How can a small protein grip a surface that mixes exposed backbone, charged side chains and a proline-rich loop? Polar groups that lose their water need new partners, while nonpolar patches need covering with side chains of the right shape. This was the problem that a site on acetoacetate decarboxylase from Sphingomonadaceae posed for a 73-residue minibinder. All structures and binding effects here were computed, not measured.

Target sequence: MSFPREPGKYYRMPVFFGPNPCPRWTPEGVPQDFAREPVRSTLGTRYLSDKAAIEAVLPEGFSIWGDPVVTVEAIYMTGFSWLAGGGYNMFDVKIPAIYASKTEGDVPGTLLMARWESLSDPITTGREELGHNKLFCDIPEISDFNGRRHASMSWRGFPFAKLWAEDLIETPAPKGNPDNRGLLSWKYIPATPRPGKKWGEEADANYATLTPPAWSGVKTTRYLSGRGGVEWARPTFEQLPTQHTIVNGFASFPILESRGAYLFDMVGGASGDDTYRLD

Starting binder: MSDKERVFELEYKFKDNGKERVLKVKIYIHENEKGEIEFIRMYTNFGDEAYFDDLDELIEYLEELIEELRKHS

Co-folded model of the target and the binder:
């Protein structure tokens, strides 16, 4: 009997021991309350970069939406019911993009170029189910000392990115772009070749996805803005053997103009369950 | 294309614990073919990116922002 053995239940690899509802639900069947969890803080910076450099790496159907602004964020999350009250951290690189959907027309949104996470469980499910471009790294607790916030990202002890903000002042939270349809991504899953076939000839997934914006009850509880930036290492293969081309790719996007930095606190998030394929 | 975009740049100088700082604001007003405002987008050198439906909303935000900055003077 193939999977799912119980129709309508979530199965995830390894499939052998029945349905696995996490990260959607606790074992007792309690779903995540996206209006109340997670509790999170985001440290971010923005900068104008070179349009041609970014466009050279985009999948077909994607273009830059407005200015070629790179957003880099470290996100610290706690209070997930499906983690028994635990949490994990993320480090994102995002750009404004439009996807030219054959079925929906132009879809403006935020393209997730990469997301590092400090916990493997949301990495595997996010890649397999949402098509989010997730990688693992260590993201220790944000530092807050003498008015300076600092986040670091490392892989097995090698630091590959730093994000900081300083001179932060509480300011009114800005309103987002109402035309933004949500988080865009490109889901690529290579097929395991059959005998006589080669890797890369077939894909189990090769399409855009859209995760709609967070539920309307999500609230920003504090917003600070000021100065900051990001610093990328330029690792060799020996320093970062599984991720060096990705980090070097982002390091190659020039910082043409700083667009400052911010820190905000928020309760709630977007549901992954609303993610769907764009054709 | 009959739509047009107007760009305004503003600066506001203030002191933050004795340190001189400047808020730089870049505002893009998007108008339809009839000259009606469709939306306004704004960037600051403080990392803000904001969107507004009309001038009243933009002005209210800027007044609140300046009021917060004055508390540091």
């Amino acid at each position: 009997m193939s999977f799912p053995r119980e129709p309508g239940k979530y199965y995830r690899m390894p499939v052998f021991f029945g349905p696995n509802p996490c990260p959607r639900w606790t074992p007792e069947g309690v779903p995540q309350d996206f209006a109340r969890e997670p509790v999170r803080s985001t440290l971010g910076t923005r900068y104008l970069s070179d349009k041609a450099a970014i466009e050279a790496v985009l999948p077909e159907g994607f273009s830059i939406w407005g200015d070629p602004v790179v957003t880099v964020e470290a996100i610290y999350m706690t209070g997930f019911s499906w983690l028994a009250g635990g949490g994990y951290n993320m480090f994102d690189v995002k750009i404004p993009a439009i996807y030219a959907s054959k079925t929906e027309g132009d879809v403006p949104g935020t393209l997730l170029m990469a997301r590092w996470e400090s916990l493997s469980d949301p990495i595997t499910t996010g890649r397999e189910e949402l098509g989010h471009n997730k990688l693992f790294c260590d993201i220790p607790e944000i530092s807050d000392f003498n008015g300076r916030r600092h986040a670091s990202m490392s892989w097995r002890g090698f630091p590959f990115a730093k994000l900081w903000a300083e001179d932060l002042i509480e300011t009114p939270a800005p309103k987002g772009n109402p035309d933004n349809r949500g988080l865009l991504s490109w889901k690529y899953i290579p097929a395991t070749p059959r005998p006589g076939k080669k890797w890369g000839e077939e894909a189990d997934a090769n399409y855009a996805t859209l995760t709609p914006p967070a539920w309307s009850g999500v609230k920003t509880t504090r917003y600070l803005s000021g100065r900051g930036g990001v610093e990328w290492a330029r690792p060799t293969f020996e320093q970062l053997p599984t991720q060096h081309t990705i980090v070097n790719g982002f390091a190659s996007f020039p910082i043409l103009e700083s667009r400052g930095a911010y820190l905000f606190d928020m309760v709630g998030g977007a549901s992954g369950d609303d993610t769907y394929r764009l054709d | 294309m009959s739509d047009k975009e107007r760009v305004f740049e503003l600066e506001y100088k203030f002191k933050d614990n004795g340190k001189e700082r400047v808020l730089k604001v870049k505002i893009y007003i998007h108008e339809n073919e009839k000259g009606e405002i469709e939306f306004i987008r704004m960037y600051t050198n403080f990392g803000d990116e904001a969107y507004f439906d009309d001038l009243d909303e933009l002005i209210e935000y800027l007044e609140e922002l300046i009021e917060e900055l004055r508390k540091h003077s």

Each candidate was made from, and compared with, the best design up to that point, called the template.

## Candidate 1: Phe46Met

Phe46, in a binder loop, rested against target Ser225 and Gly226 and shared a backbone hydrogen bond with the glycine. When it came to Phe46Met, predicted binding got much better, and the candidate became the template.

Methionine kept the same contacts. Elsewhere, binder Glu49 settled against target Arg46, while binder Asp16 drew near the like-charged target Asp167. These shifts did not readily explain so large a gain, but a flexible side chain may have fitted the surface better than a rigid ring.

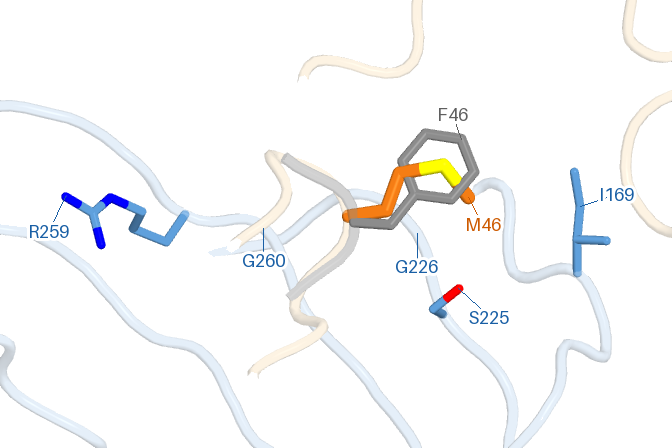
Phe46Met is shown with the old side chain in gray, the new one in orange, and target residues including Ser225 and Gly226 in blue. These views use one predicted model apiece and draw its polar contacts as dashes; the text goes by what most predictions agree on, which may be fewer bonds.

## Candidate 2: Ala50Ser

Ala50, on the binder's fourth strand, touched target Pro174. Set side by side, the Ala50Ser variant and the template were predicted to bind about equally, so the template stayed.

Serine lay against target Lys175 and hydrogen-bonded to its backbone. Other contacts shifted, and the bond from binder Asp48 to target Tyr223 was among those lost. Gains and losses may simply have cancelled.

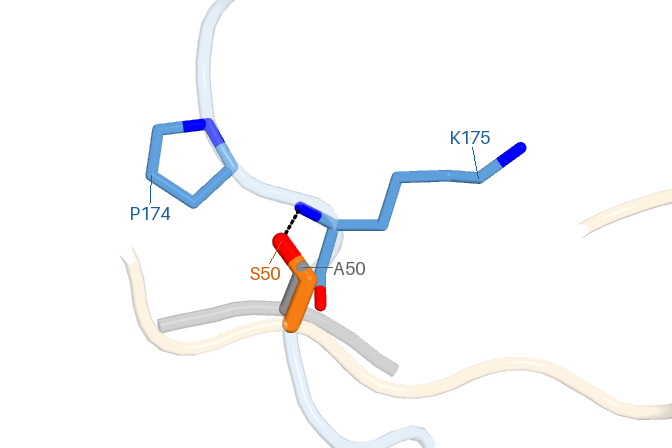
Ala50Ser is shown beside target Pro174 and Lys175.

## Candidate 3: Asn45Tyr + Leu69Glu

Binder loop residue Asn45 only grazed target Gly226, Arg259 and Gly260, whereas Leu69, on the binder's helix, leaned on target Ile169. Asn45Tyr + Leu69Glu was evaluated for its effect on binding, and the prediction was strongly unfavorable.

The candidate could not be placed reliably on the target and was dropped. A charge beside isoleucine could have been costly, as could a bulky ring in the loop, but neither was tested alone.

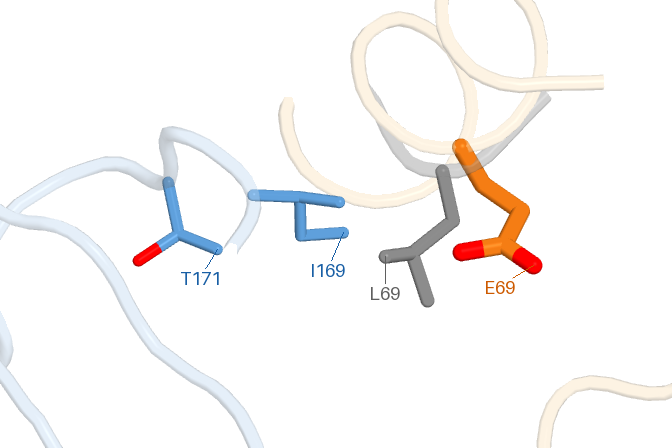
Leu69Glu is shown with target Ile169 and Thr171.

## Candidate 4: Phe14Ile

Phe14, on the binder's first strand, also packed against target Ile169. The binder was modified through Phe14Ile, and its computed affinity fell sharply, so phenylalanine was retained.

Ile14 made no lasting contact with the target. Binder Met46 now touched target Ile169, and binder Asp48 switched its hydrogen bond from target Tyr223 to Ser225. Isoleucine, though hydrophobic, probably lacked the reach of the ring.

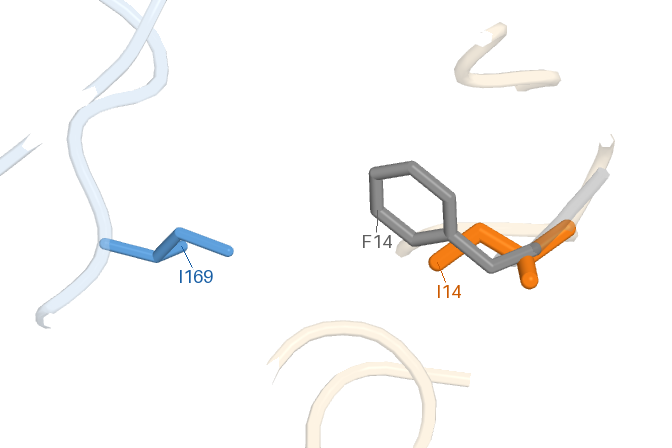
Phe14Ile is shown with target Ile169.

## Candidate 5: Tyr28Arg + Ala50Lys

Tyr28, on the binder's second strand, hydrogen-bonded to target Asp67, and binder Ala50 sat against target Pro174. In the modelled complex, Tyr28Arg + Ala50Lys was a strongly affinity-reducing change, and it was discarded.

No trustworthy bound arrangement emerged, leaving the new contacts unknown. Lysine may have been too long for the space or repelled by target Lys175, although losing the tyrosine could equally have mattered.

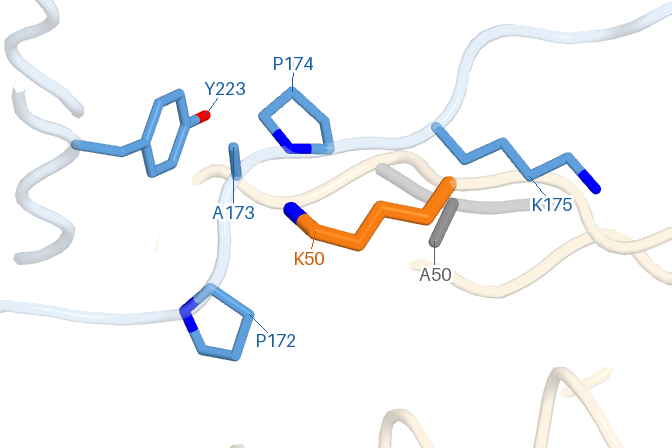
Ala50Lys is shown with target Pro172 through Lys175 and Tyr223.

## Candidate 6: Met46Ile

Binder Met46 lay across target Ser225 and Gly226, with its backbone bonded to the latter. With Met46Ile present, the binder's hold was expected to loosen greatly, and methionine stayed.

Isoleucine preserved those local contacts, but packing was lost between binder Glu49 and target Arg46, and between binder Tyr61 and target Pro174. Since both phenylalanine and isoleucine fared far worse than methionine, this position seemed to prefer a flexible, unbranched side chain.

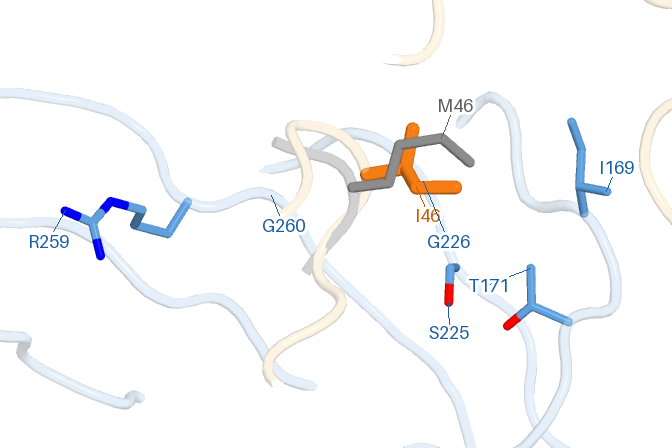
Met46Ile is shown among target residues including Ile169, Ser225 and Gly226.

## Candidate 7: Lys19Ser + Arg21Tyr

On the binder's second strand, Lys19 formed a salt bridge with target Asp167, while Arg21 lay against that aspartate and bonded to its backbone. Both sat near the like-charged target Arg227. As for Lys19Ser + Arg21Tyr, predicted binding got much worse, and the template was unchanged.

The complex was too uncertain for its contacts to be read. The interactions with target Asp167 were plausibly worth more than any relief from repulsion, though the two substitutions could not be judged separately.

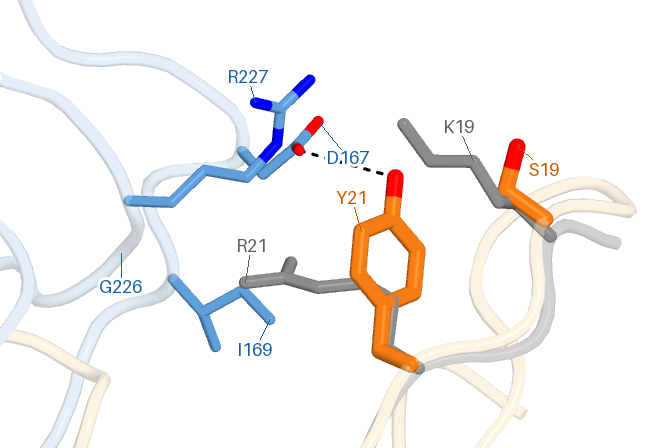
Lys19Ser + Arg21Tyr is shown with target Asp167, Ile169, Gly226 and Arg227.

## Candidate 8: Tyr51Phe

Tyr51, on the binder's fourth strand, paired its backbone with that of target Lys175 and rested on target Asn177 and Pro178. The Tyr51Phe variant versus the template came out roughly even in predicted binding, and it was not adopted.

Phenylalanine reproduced all these contacts, suggesting that the tyrosine hydroxyl contributed little.

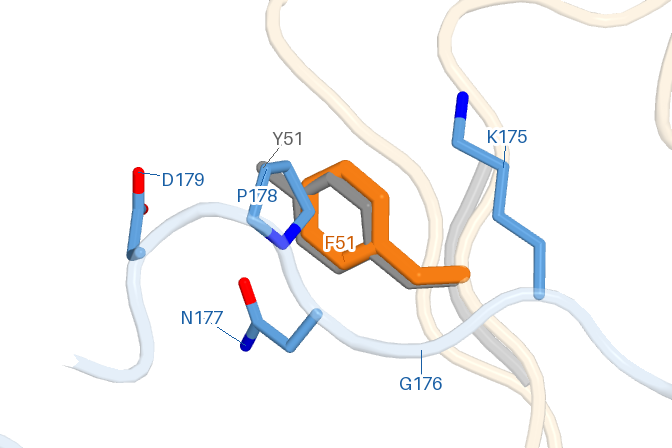
Tyr51Phe is shown along the target loop from Lys175 to Asp179.

## Candidate 9: Asp48Ile

Asp48, also on the binder's fourth strand, hydrogen-bonded to target Tyr223. When Asp48Ile was evaluated, the computed effect on binding was favorable, and this candidate became the template.

Isoleucine packed against target Thr171 and Ser225. Target Tyr223 found a new partner in the backbone of binder Gly47, which gave up its bond to target Arg46. A carboxylate is costly to strip of water, so nonpolar packing probably suited this spot better, especially with the tyrosine still bonded.

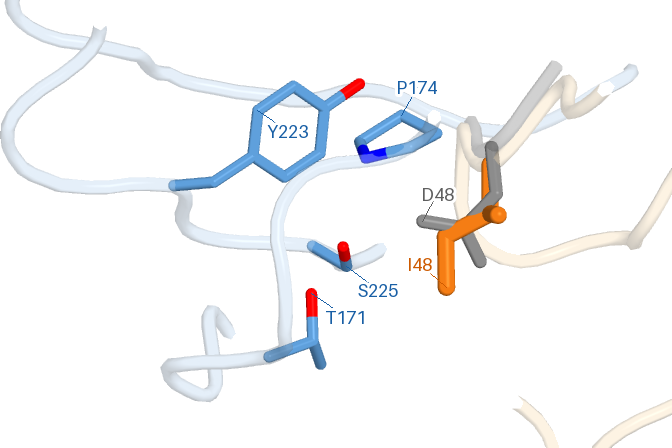
Asp48Ile is shown with target Thr171, Pro174, Tyr223 and Ser225.

## Candidate 10: Ala50Trp + Tyr61Trp

Binder Ala50 touched target Pro174. Tyr61, on the binder's helix, covered target Pro172 and Pro174 and bonded to the backbone of the former. For the bound complex, Ala50Trp + Tyr61Trp was predicted to reduce affinity severely, and it was set aside.

Trp50 contacted target Ala173, Pro174 and Lys175, but Trp61 merely brushed the loop and lacked the tyrosine's hydrogen bond. The backbone bond between binder Tyr51 and target Lys175 also disappeared. One or both large rings may have pushed the partners out of alignment.

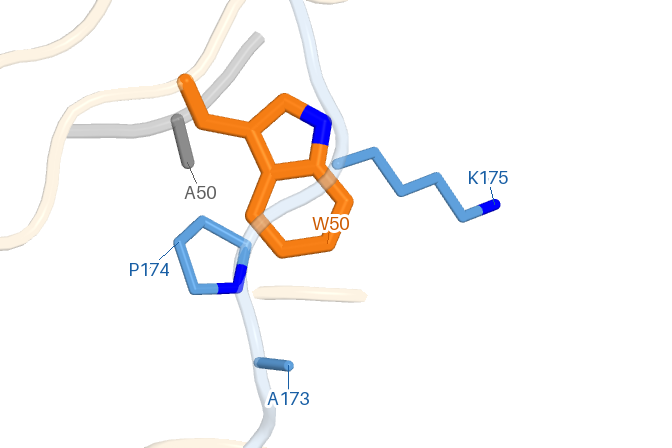
Ala50Trp is shown with target Ala173, Pro174 and Lys175.

## Candidate 11: Ala50Ser + Glu68Ala

Binder Ala50 still rested on target Pro174, while Glu68, on the binder's helix, only skimmed target Glu170 and Pro172. Provided Ala50Ser + Glu68Ala was present, the binder's hold was predicted to tighten, and both substitutions entered the template.

Ser50 kept the proline contact and added a hydrogen bond to the backbone of target Lys175, while Ala68 remained peripheral. Binder Tyr61 gained contact with target Ala173, and binder Asp53 lost a salt bridge to target Lys175. The new bond may have helped, as may removing a negative charge near target Glu170. Serine alone had been neutral on an earlier template, so neither substitution could claim the gain.

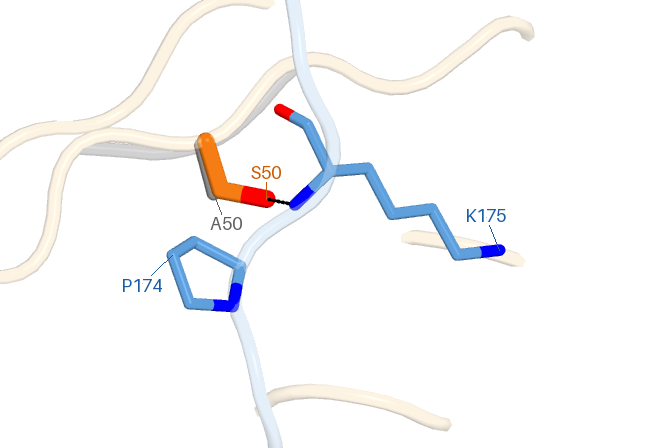
Ala50Ser is shown next to target Pro174 and Lys175.

## Candidate 12: His72Gln

His72, near the end of the binder's helix, touched target Ile169. In the case of His72Gln, predicted binding stayed about where it was, and the template kept histidine.

Glutamine touched the same isoleucine, and binder Ile48 picked up contact with target Thr171. The packing at this position apparently did not require a ring.

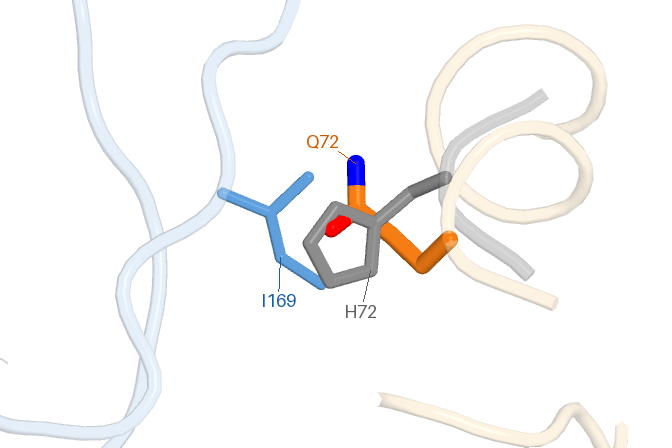
His72Gln is shown with target Ile169.

## Candidate 13: Leu55Tyr

Leu55, on the binder's helix, had no persistent contact with the target. Compared with the template, the Leu55Tyr variant was modelled as binding about the same, and it was not carried forward.

Tyrosine did not engage the target either, which likely explained the result. Contacts gained between binder Ile48 and target Thr171, and between binder Asp53 and target Lys175, brought no clear benefit.

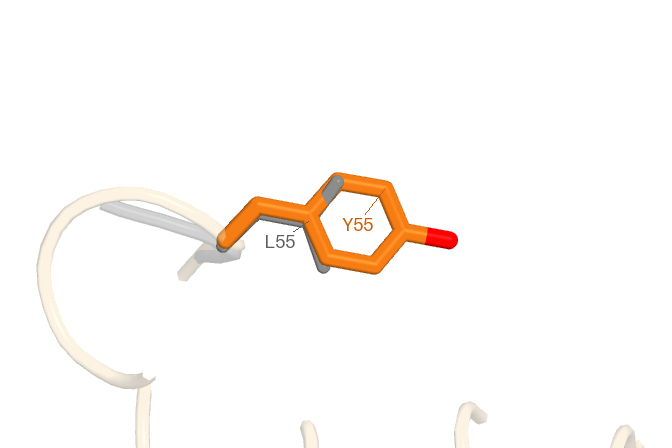
Leu55Tyr is shown with no target residue near enough to be drawn.

## Candidate 14: Glu64Ala

Glu64, on the binder's helix, lay against target Pro172. Glu64Ala was assessed for its effect on binding, and the prediction was neutral, leaving the template as it was.

Alanine scarcely reached the proline, while binder Ile48, Tyr51 and Asp53 gained contacts with target Thr171, Pro178 and Lys175, respectively. Perhaps the glutamate contributed little, or these gains offset its loss.

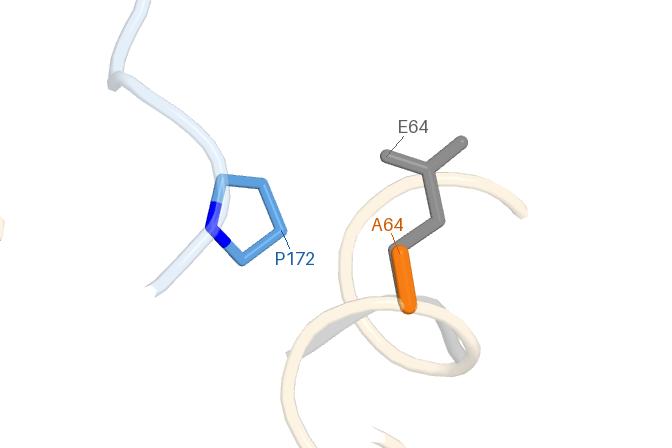
Glu64Ala is shown with target Pro172.

## What the predictions favored

The best design carried Phe46Met + Asp48Ile + Ala50Ser + Glu68Ala. It was predicted to bind far better than the starting binder, with a confidently modelled interface.

Final binder: MSDKERVFELEYKFKDNGKERVLKVKIYIHENEKGEIEFIRMYTNMGIESYFDDLDELIEYLEELIEALRKHS

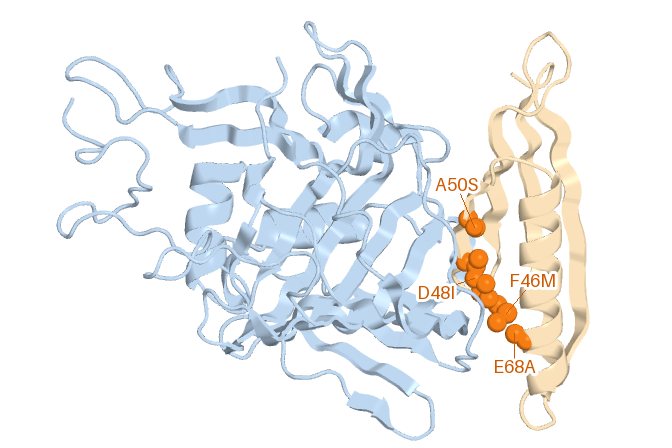
The whole final complex is shown with the target in pale blue, the binder in pale orange, and side chains that differ from the start as orange spheres.

Against the target's strands, the predictions favored flexible methionine at binder position 46 and nonpolar isoleucine at 48, alongside backbone hydrogen bonds from binder residues 46 and 47. Around target Ile169, they favored the reach of binder Phe14, accompanied by Leu69. Binder Lys19 and Arg21 met target Asp167, and binder Arg41, Glu49 and Glu57 formed untested salt bridges with target Asp67, Arg46 and Lys175, respectively.

Along the target's proline-rich loop, the favored binders had a small residue at 50, either tyrosine or phenylalanine at 51, and tyrosine at 61. Serine at 50 was part of a gain only when paired with alanine at 68, and binder positions 55, 64 and 72 tolerated the substitutions tried.

The clearest things to avoid in the binder were isoleucine at 14 and either isoleucine or phenylalanine at 46. With less certainty, because these substitutions came in pairs, the predictions also argued against bulky residues at 45 or 50, tryptophan at 61, arginine at 28, an acid at 69, and removal of the basic side chains facing target Asp167.